An antibody Fv against a putative cytoplasmic protein from Enterobacteriaceae

The starting design was an antibody Fv that sat along a helix near the C-terminus of its target, a putative cytoplasmic protein from Enterobacteriaceae. Every structure and every effect on binding described here was computed rather than measured.

Target: MNDYGDLPLTVLFTSQQIIIETYICPANTIRNTAEFNVFLLRNQKVLPLSSVGITRVKQEEYYVTFGALSLNSSLDDVTLEITTLIENALDIVEITQDYLQE

Starting design: VH: EVQLVQSGAEVKKPGASVKVSCKASGYTFNNYAIHWVRQAPGQGLEWIGGIYVHYNVTVYRRKFQGRVTMTADTSTSTVYMELSSLRSEDTAVYYCARLSKETYAFVWGQGTLVTVSS VL: DVQVTQSPSSLSASVGDRVTITCRSSQSVTPGLLPNLLSWYLHKPGKAPQLLIYEASNRASGVPDRFSGSGSGTDFTLTISSLQPEDFATYYCMQRLRMHYTFGQGTKVEIK

Here is the predicted structure of the unmutated complex.
């Protein structure tokens, strides 16, 4: 059941938190990144339970949506974060469409 | 000029599958989503789903989940919609449509009549 | 899924009449980063739908001034200030939420 295609989802356990993130697109495919990044920084609070960031994988940067949870989070908390993050990621996909480089 | 040119009309029996093509031109194919919308006789417009080629993402309306598949061939700038387990109520004109980056509104192809009859 | 309800489902009008069509969504159309992702289309038999209004209130290129859209949240209105002969058609609103697109049931505008 693949309503959302192949957006990668990663769950990372650190010493203090669970990080759940999905990769949206390479940053170098976006035009006017300075302007776009400021827009995201100013407005991302409207995304429930999620933030938007840039992460580096090897020599390439990616836009990501992510959430951070306490290590004490219940299974229900983690499940809600994952489902919410996936839906927010799709909103970010829609937004980035306008900014794709030709 | 942006153009979406769809394959020709199809006649199918119940239980069969149909695959409709939509060839795009006049823009950077990878950078725009393509959606499919249908209209059955005497009915309104109904969104089926869409494919976002750059992201390798497909989204389907829940009622079609499991019966519809959308794919893209970037070498020919063509999107395909395949609908399986056809029923008589699937008789409709099927449109592909490109999503505008600025408006998030559709620009439409010419439509493809699919008739499902015994 | 989001439900989108248009009203009325049909109406009869004469050339020159002011026509108002409403569209109500079961969920807010612009809760997040994108405002008013609601569009209005005109559709005539045998033709592809034609975009009239995008983002609730912006006229598409080439659309006459008699067409206007308004609204926000869950309630939206298309107004035709002075109906012309070419405007007899079926009108649809369309909402986007979470990459899902939903059309209203349509409003058929017929000549009186």
């Amino acid at each position: 059941m693949n309503d959302y295609g192949d957006l990668p989802l990663t769950v990372l356990f650190t010493s203090q938190q669970i990080i759940i993130e999905t990769y949206i697109c390479p940053a170098n495919t976006i035009r006017n990144t300075a302007e776009f990044n400021v827009f995201l920084l100013r407005n991302q609070k409207v995304l429930p339970l999620s933030s938007v960031g840039i992460t580096r994988v090897k020599q390439e940067e990616y836009y990501v949506t992510f959430g951070a949870l306490s290590l004490n989070s219940s299974l229900d908390d983690v499940t809600l974060e994952i489902t919410t993050l996936i839906e927010n990621a799709l909103d970010i996909v829609e937004i980035t469409q306008d900014y794709l480089q030709e | 000029e942006v153009q979406l040119v769809q394959s020709g009309a199809e006649v199918k029996k119940p239980g069969a599958s149909v695959k409709v093509s939509c060839k795009a031109s006049g823009y950077t194919f990878n950078n725009y989503a393509i959606h499919w919308v249908r209209q059955a006789p005497g009915q309104g417009l109904e969104w089926i789903g869409g494919i976002y080629v750059h992201y390798n993402v497909t989204v389907y309306r829940r009622k079609f989940q499991g019966r519809v598949t959308m794919t893209a061939d970037t070498s020919t700038s063509t999107v395909y919609m395949e609908l399986s387990s056809l029923r008589s109520e699937d008789t409709a004109v099927y449109y592909c449509a490109r999503l505008s980056k600025e408006t998030y509104a559709f620009v439409w192809g010419q439509g493809t009549l699919v008739t499902v009859s015994s | 899924d989001v439900q989108v309800t248009q009203s009325p489902s049909s109406l009869s009008a004469s050339v020159g009449d002011r026509v108002t069509i409403t569209c109500r969504s079961s969920q807010s159309v612009t809760p997040g980063l994108l405002p008013n992702l609601l569009s209005w289309y005109l559709h005539k038999p045998g033709k592809a739908p034609q975009l009239l209004i995008y983002e609730a209130s912006n006229r598409a290129s080439g659309v006459p001034d008699r067409f206007s859209g308004s609204g926000s949240g869950t309630d939206f209105t298309l107004t035709i200030s002075s109906l012309q002969p070419e405007d007899f058609a079926t009108y649809y609103c369309m909402q986007r939420l979470r990459m899902h697109y939903t059309f209203g049931q349509g409003t058929k505008v017929e000549i009186k």

Binder residues carry HC or LC for the heavy or light chain, each numbered sequentially. The target helix presented acidic Glu87, Asp91, Glu94 and Asp98 among hydrophobic Leu90, Val93 and Ile95. The heavy chain covered its later turns and reached both of the target's tails, while the light chain met its earlier turns and a neighbouring helix.

Round one was HC Y55F, in CDR-H2. The tyrosine had rested against target Ile24, Cys25, Val93 and Gln97, hydrogen bonding to Thr96 and the helix backbone. Once this swap was introduced, the design became a tighter binder in the prediction, and so became the incumbent, the best design so far. Phenylalanine gave up the hydrogen bonds but extended the packing to target Thr96 and Leu100. This largely nonpolar pocket probably suited the ring better without a hydroxyl to bury.

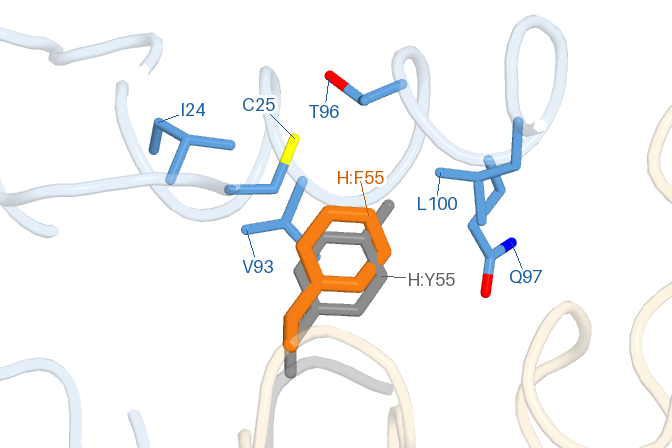
HC Y55F, with the old side chain in gray, the new one in orange, and target residues including Ile24, Val93, Thr96 and Leu100 in blue. Each close-up shows one of several predicted models, with close polar atoms joined by dashes; a bond that most other predictions lack is treated as absent in the text.

Round two paired HC Y52R in CDR-H2 with HC L99F in CDR-H3. The tyrosine had lain across target Val93, Glu94 and Gln97, hydrogen bonding to Glu94, which the leucine only grazed. Given both swaps, predicted binding dropped sharply. The complex could not be modelled with confidence, so there were no new contacts to interpret, and neither swap could be blamed alone.

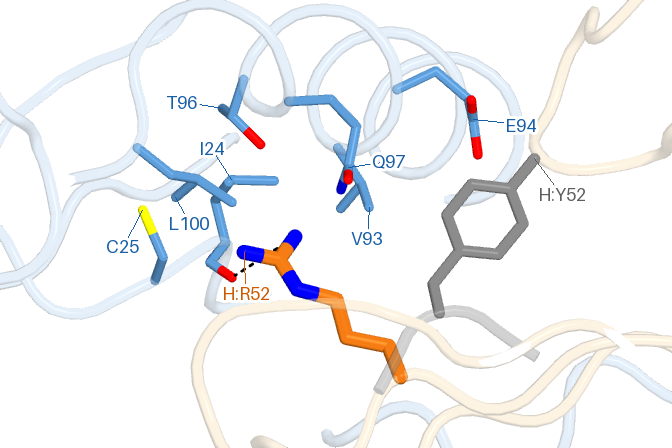
HC Y52R beside target Val93, Glu94 and Gln97.

Round three tried HC T58P, where the CDR-H2 backbone had hydrogen bonded to the backbone of target Gly5. Against this target, the swap made for a worse predicted binder. Proline only brushed target Tyr4 and Gly5. Its rigid ring may have made pairing with the N-terminal tail harder in this version of the loop.

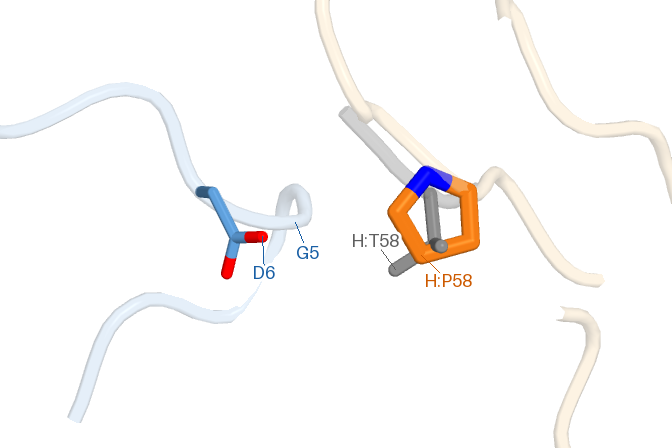
HC T58P beside target Gly5 and Asp6.

Round four brought HC Y32D to CDR-H1, where the tyrosine had made only glancing contact with target Gln97. The variant was computed to be much looser than the incumbent. Aspartate made equally little contact, but hydrogen bonds disappeared elsewhere, including the one from the HC Ala33 backbone to target Gln97. The ring may have supported the loop, and a negative charge probably sat poorly near so acidic a helix.

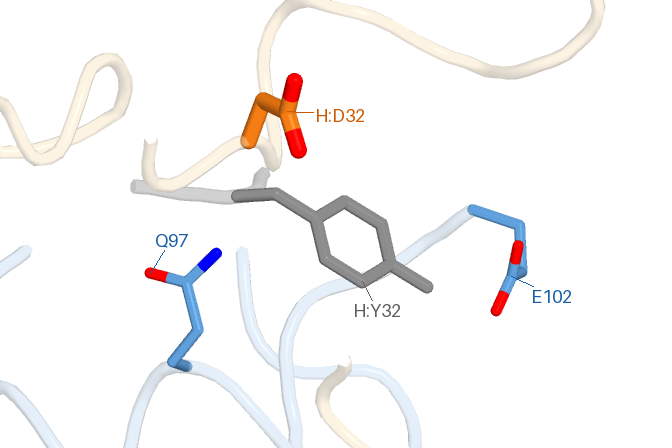
HC Y32D with target Gln97 and Glu102.

Round five combined HC F55L with HC K101Q. The phenylalanine had filled the pocket between target Ile24 and Leu100, while the CDR-H3 lysine had touched target Asp98 and formed a salt bridge with Glu102. Together the swaps rendered the modelled binder far less sticky. Leucine reached only target Cys25 and Val93, and glutamine traded the salt bridge for hydrogen bonds to Asp98 and the Gln97 backbone. Either the emptier pocket or the missing charge could have been responsible.

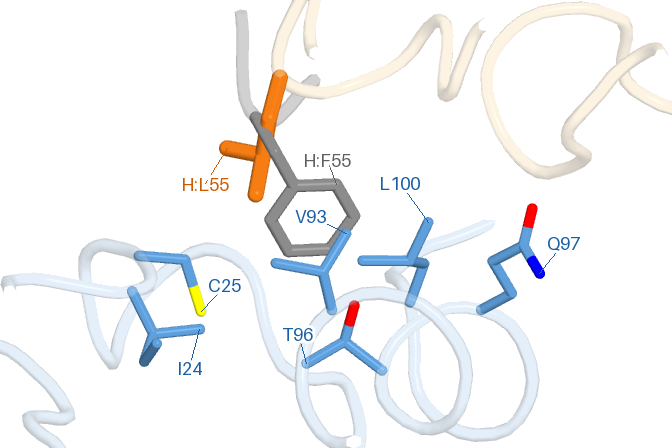
HC F55L among target Ile24, Cys25, Val93 and Leu100.

Round six put HC F55V together with HC T58P, replacing the pocket ring and the threonine that paired with target Gly5. With both introduced, the binder was predicted to be about as tight as before, and the incumbent stayed. Valine scarcely reached the pocket, but HC His54 gained contacts with target Val93, Thr96 and Gln97, and this time proline kept the backbone bond to Gly5 and packed against it. Those adjustments may have offset the missing ring.

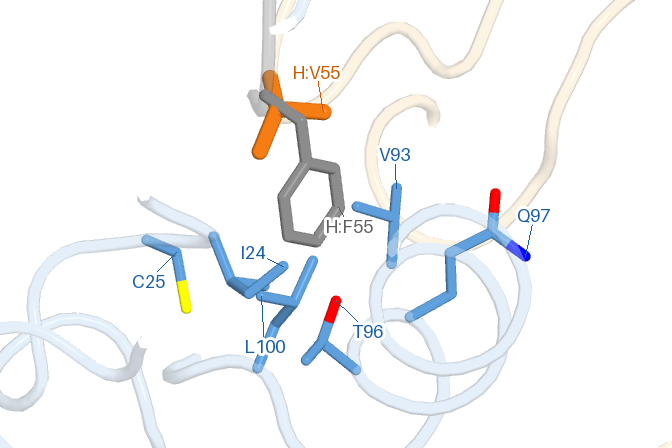
HC F55V among target Ile24, Cys25, Val93 and Thr96.

Round seven moved to CDR-L1 with LC P31G, at a proline that had no lasting contact with the target. Given this swap, predicted binding rose, and the variant became the incumbent. Glycine made no lasting contact either. Elsewhere, the HC Thr58 backbone switched from target Gly5 to Asp6, and LC Arg96 lost a salt bridge to Glu94. A more flexible loop may have helped, but the contacts did not explain the gain.

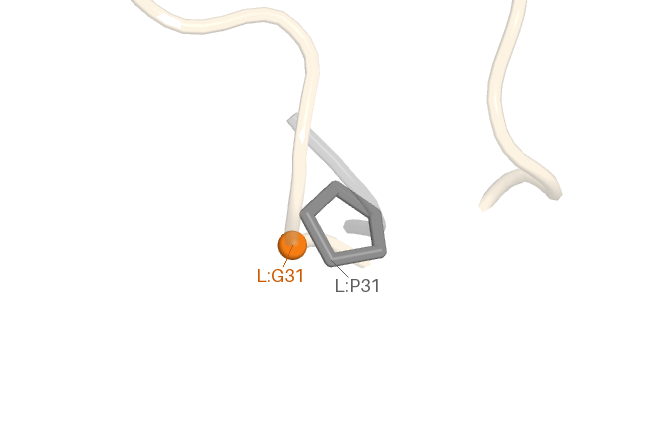
LC P31G, with no target residue near enough to be drawn.

Round eight joined HC Y52V to LC M99W. The tyrosine had packed against target Val93 and Gln97 and bonded to Glu94, and the CDR-L3 methionine had leaned on Leu90. The pair made for a much worse binder in the computation. Valine kept only target Val93, whereas tryptophan packed against Leu90 and Glu94 and hydrogen bonded to both. Those additions apparently could not repay the loss of the tyrosine, though the bulky tryptophan might have carried its own cost.

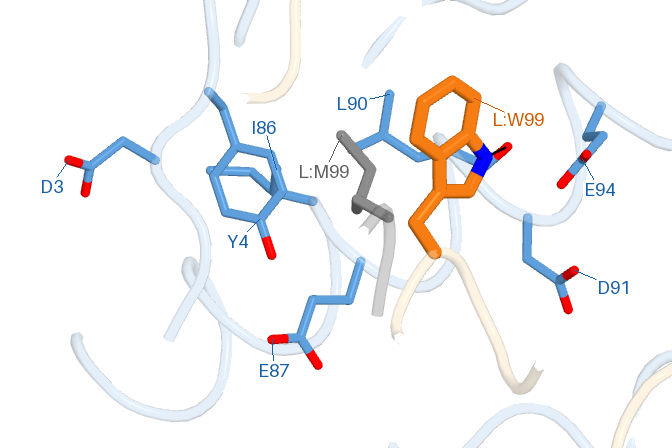
LC M99W with target Glu87, Leu90, Asp91 and Glu94.

Round nine tested HC F55V alone, removing the ring that touched target Ile24, Cys25, Val93, Thr96, Gln97 and Leu100. This binder was expected to be looser than the incumbent. Valine held only target Val93, and HC His54 left Thr29 for Thr96. The short side chain probably underfilled the pocket, without the fuller compensation seen in round six.

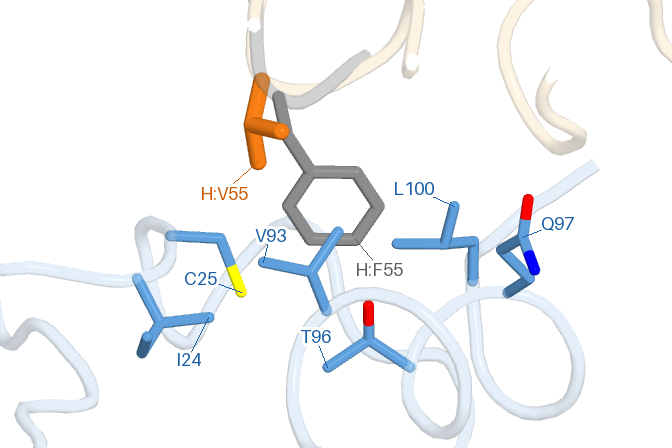
HC F55V with target Ile24, Val93, Thr96 and Leu100.

Round ten was HC Y32L. In the current incumbent, this tyrosine lay against target Gln97 and hydrogen bonded to Asp98. The swap left the binder less sticky in the prediction. Leucine barely reached target Gln97 and could not bond to Asp98, and HC Ala33 again lost its backbone bond. Since an uncharged replacement also fell short, the tyrosine itself seemed to matter, with charge perhaps adding to the penalty for aspartate.

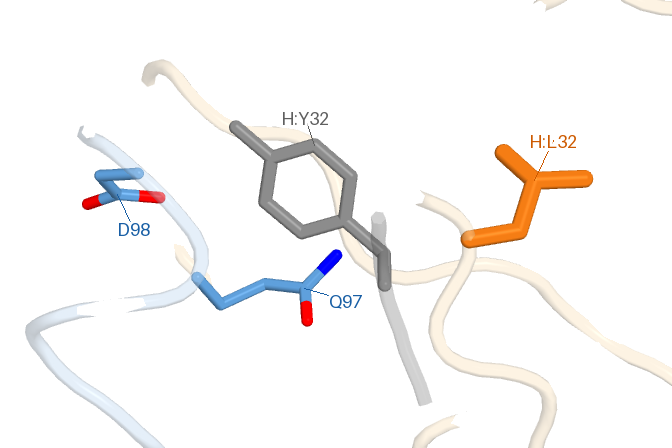
HC Y32L beside target Gln97 and Asp98.

Round eleven tried LC L33Q in CDR-L1. The leucine had nestled between two target helices, against Asn43, Val46, Leu47, Ile92 and Ile95. Once glutamine was introduced, the design became a weaker predicted binder. The new side chain found no stable contact, and HC Tyr104 lost its hydrogen bond to target Asp98. A polar amide presumably gained too little from this greasy patch to give up its water.

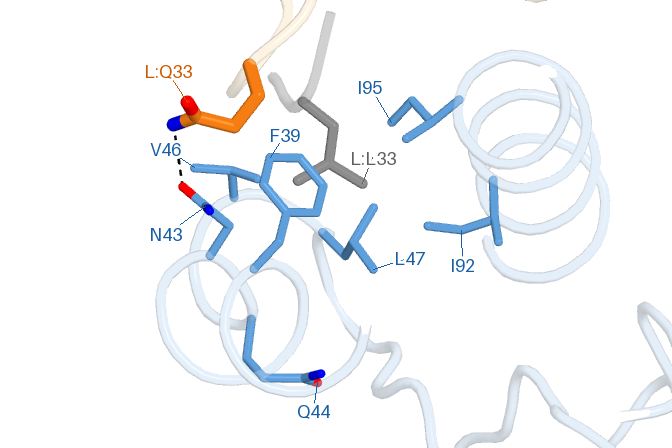
LC L33Q with target Asn43, Val46, Leu47, Ile92 and Ile95.

Round twelve made two swaps in CDR-H2, HC H54F and HC N56K. The histidine had touched target Thr29 and Leu100, hydrogen bonding to the former, while the asparagine only skimmed Asp6. Given the pair, computed binding rose, and both were carried forward in the new incumbent. Phenylalanine kept both packing partners, and lysine lay against target Tyr4 with a backbone bond to Gly5. HC Ile51 and HC Thr58 also gained contacts with those tail residues. Better nonpolar packing, a firmer hold on the tail or added positive charge could each have contributed, but the swaps were not separated.

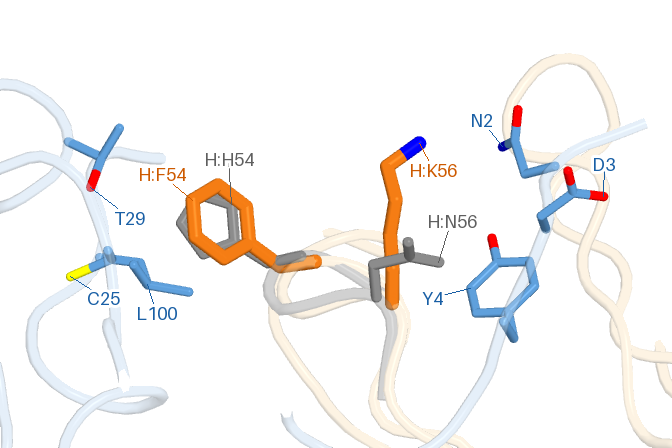
HC H54F and HC N56K with target Asp3, Tyr4, Thr29 and Leu100.

Round thirteen applied HC F55V to this new background, where the ring touched target Ile24, Val93, Thr96 and Leu100. Against the target, it made for a worse modelled binder. Valine again held only Val93. HC Phe54 left target Thr29 for Val93, Thr96 and Gln97, suggesting that the neighbouring ring moved toward the vacancy but could not do the work of two.

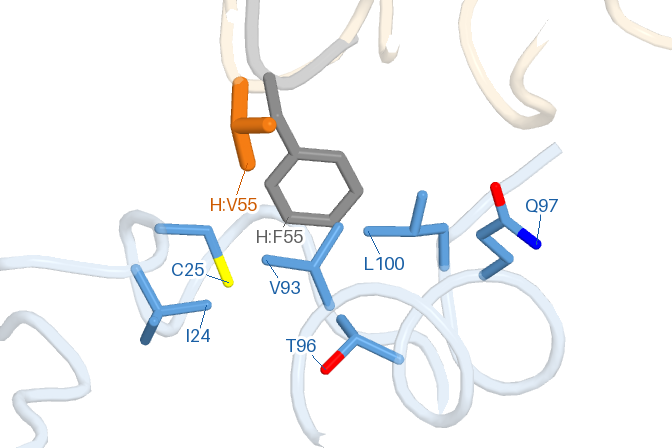
HC F55V facing target Ile24, Val93, Thr96 and Gln97.

Round fourteen was HC Y52T, at the tyrosine that spanned target Val93, Glu94 and Gln97 and bonded to Glu94. The variant was predicted to be far looser than the incumbent. Threonine retained only Gln97, the binder shifted on the target, and HC Tyr32 lost its hold on Gln97 and Asp98. A hydroxyl on a short side chain apparently could not replace a ring that helped seat the heavy chain.

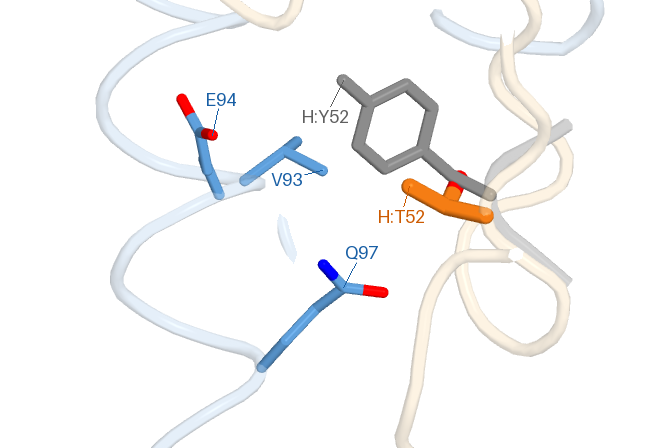
HC Y52T beside target Val93, Glu94 and Gln97.

Round fifteen combined HC F54H with HC F55V. The first ring had touched target Thr29 and Leu100, and the second Ile24, Val93, Thr96 and Leu100. The swaps rendered the binder much less sticky in the model. Histidine bonded to target Thr96 and touched Leu100, while valine kept only Val93. The loss exceeded that from HC F55V alone on the same incumbent, which suggested that phenylalanine at HC position 54 was useful, at least beside valine.

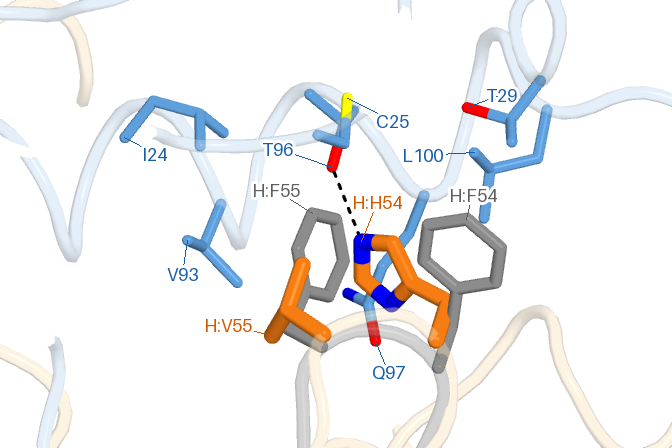
HC F54H and HC F55V with target Thr29, Val93, Thr96 and Leu100.

Round sixteen tried HC Y52L, again replacing the tyrosine that covered target Val93 and Gln97 and bonded to Glu94. With leucine in place, the design became a far weaker predicted binder. Leucine kept target Val93 and Gln97 but lost Glu94, and HC Tyr32 again let go of Gln97 and Asp98. Hydrophobic packing alone seemed insufficient where tyrosine had supplied both a flat ring and a far-reaching hydroxyl.

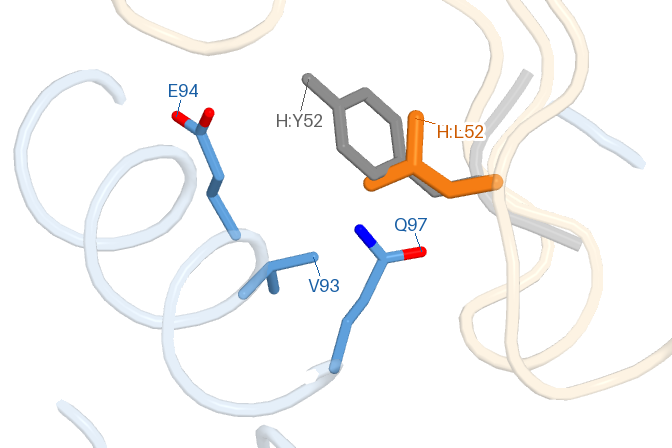
HC Y52L beside target Val93, Glu94 and Gln97.

The best design overall was the incumbent from round twelve, carrying HC H54F, HC Y55F, HC N56K and LC P31G. It was predicted to bind far better than the start, with a confidently modelled interface.

Final design: VH: EVQLVQSGAEVKKPGASVKVSCKASGYTFNNYAIHWVRQAPGQGLEWIGGIYVFFKVTVYRRKFQGRVTMTADTSTSTVYMELSSLRSEDTAVYYCARLSKETYAFVWGQGTLVTVSS VL: DVQVTQSPSSLSASVGDRVTITCRSSQSVTGGLLPNLLSWYLHKPGKAPQLLIYEASNRASGVPDRFSGSGSGTDFTLTISSLQPEDFATYYCMQRLRMHYTFGQGTKVEIK

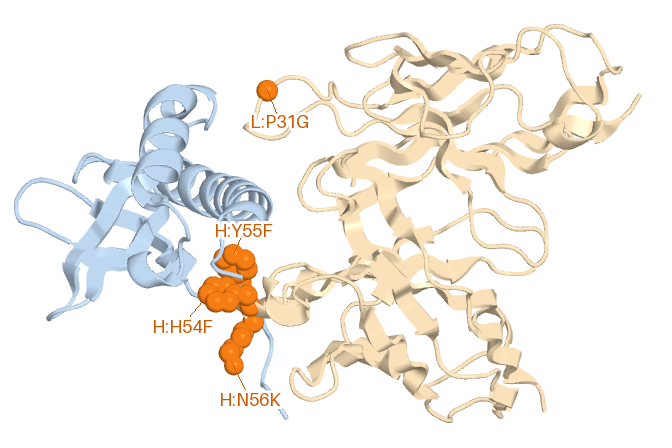
The whole final complex, with the target in pale blue, the binder in pale orange and the side chains that differ from the start as orange spheres.

So what did this target want from a binder? The predictions favored a cluster of aromatic side chains along its C-terminal helix. Tyrosine suited HC positions 52 and 32, where it could both pack and hydrogen bond to target Glu94 and Asp98, respectively. Phenylalanine suited HC position 55, in the pocket lined by target Ile24, Val93, Thr96 and Leu100, with a second phenylalanine beside it at HC position 54. Hydrophobic LC Leu33 suited the patch between the helices.

Around that core, the favored design held the target's N-terminal tail through the backbones of HC Lys56 and HC Thr58, and had glycine at LC position 31. It also met target Asp91 and Glu87 with LC Arg96 and LC Arg98, though neither arginine was varied. The predictions argued against shrinking the aromatic residues, placing an acid at HC position 32 or making LC position 33 polar. Valine at HC position 55 and proline at HC position 58 were each unfavorable alone yet roughly neutral together, so a combination of swaps was best judged as a whole.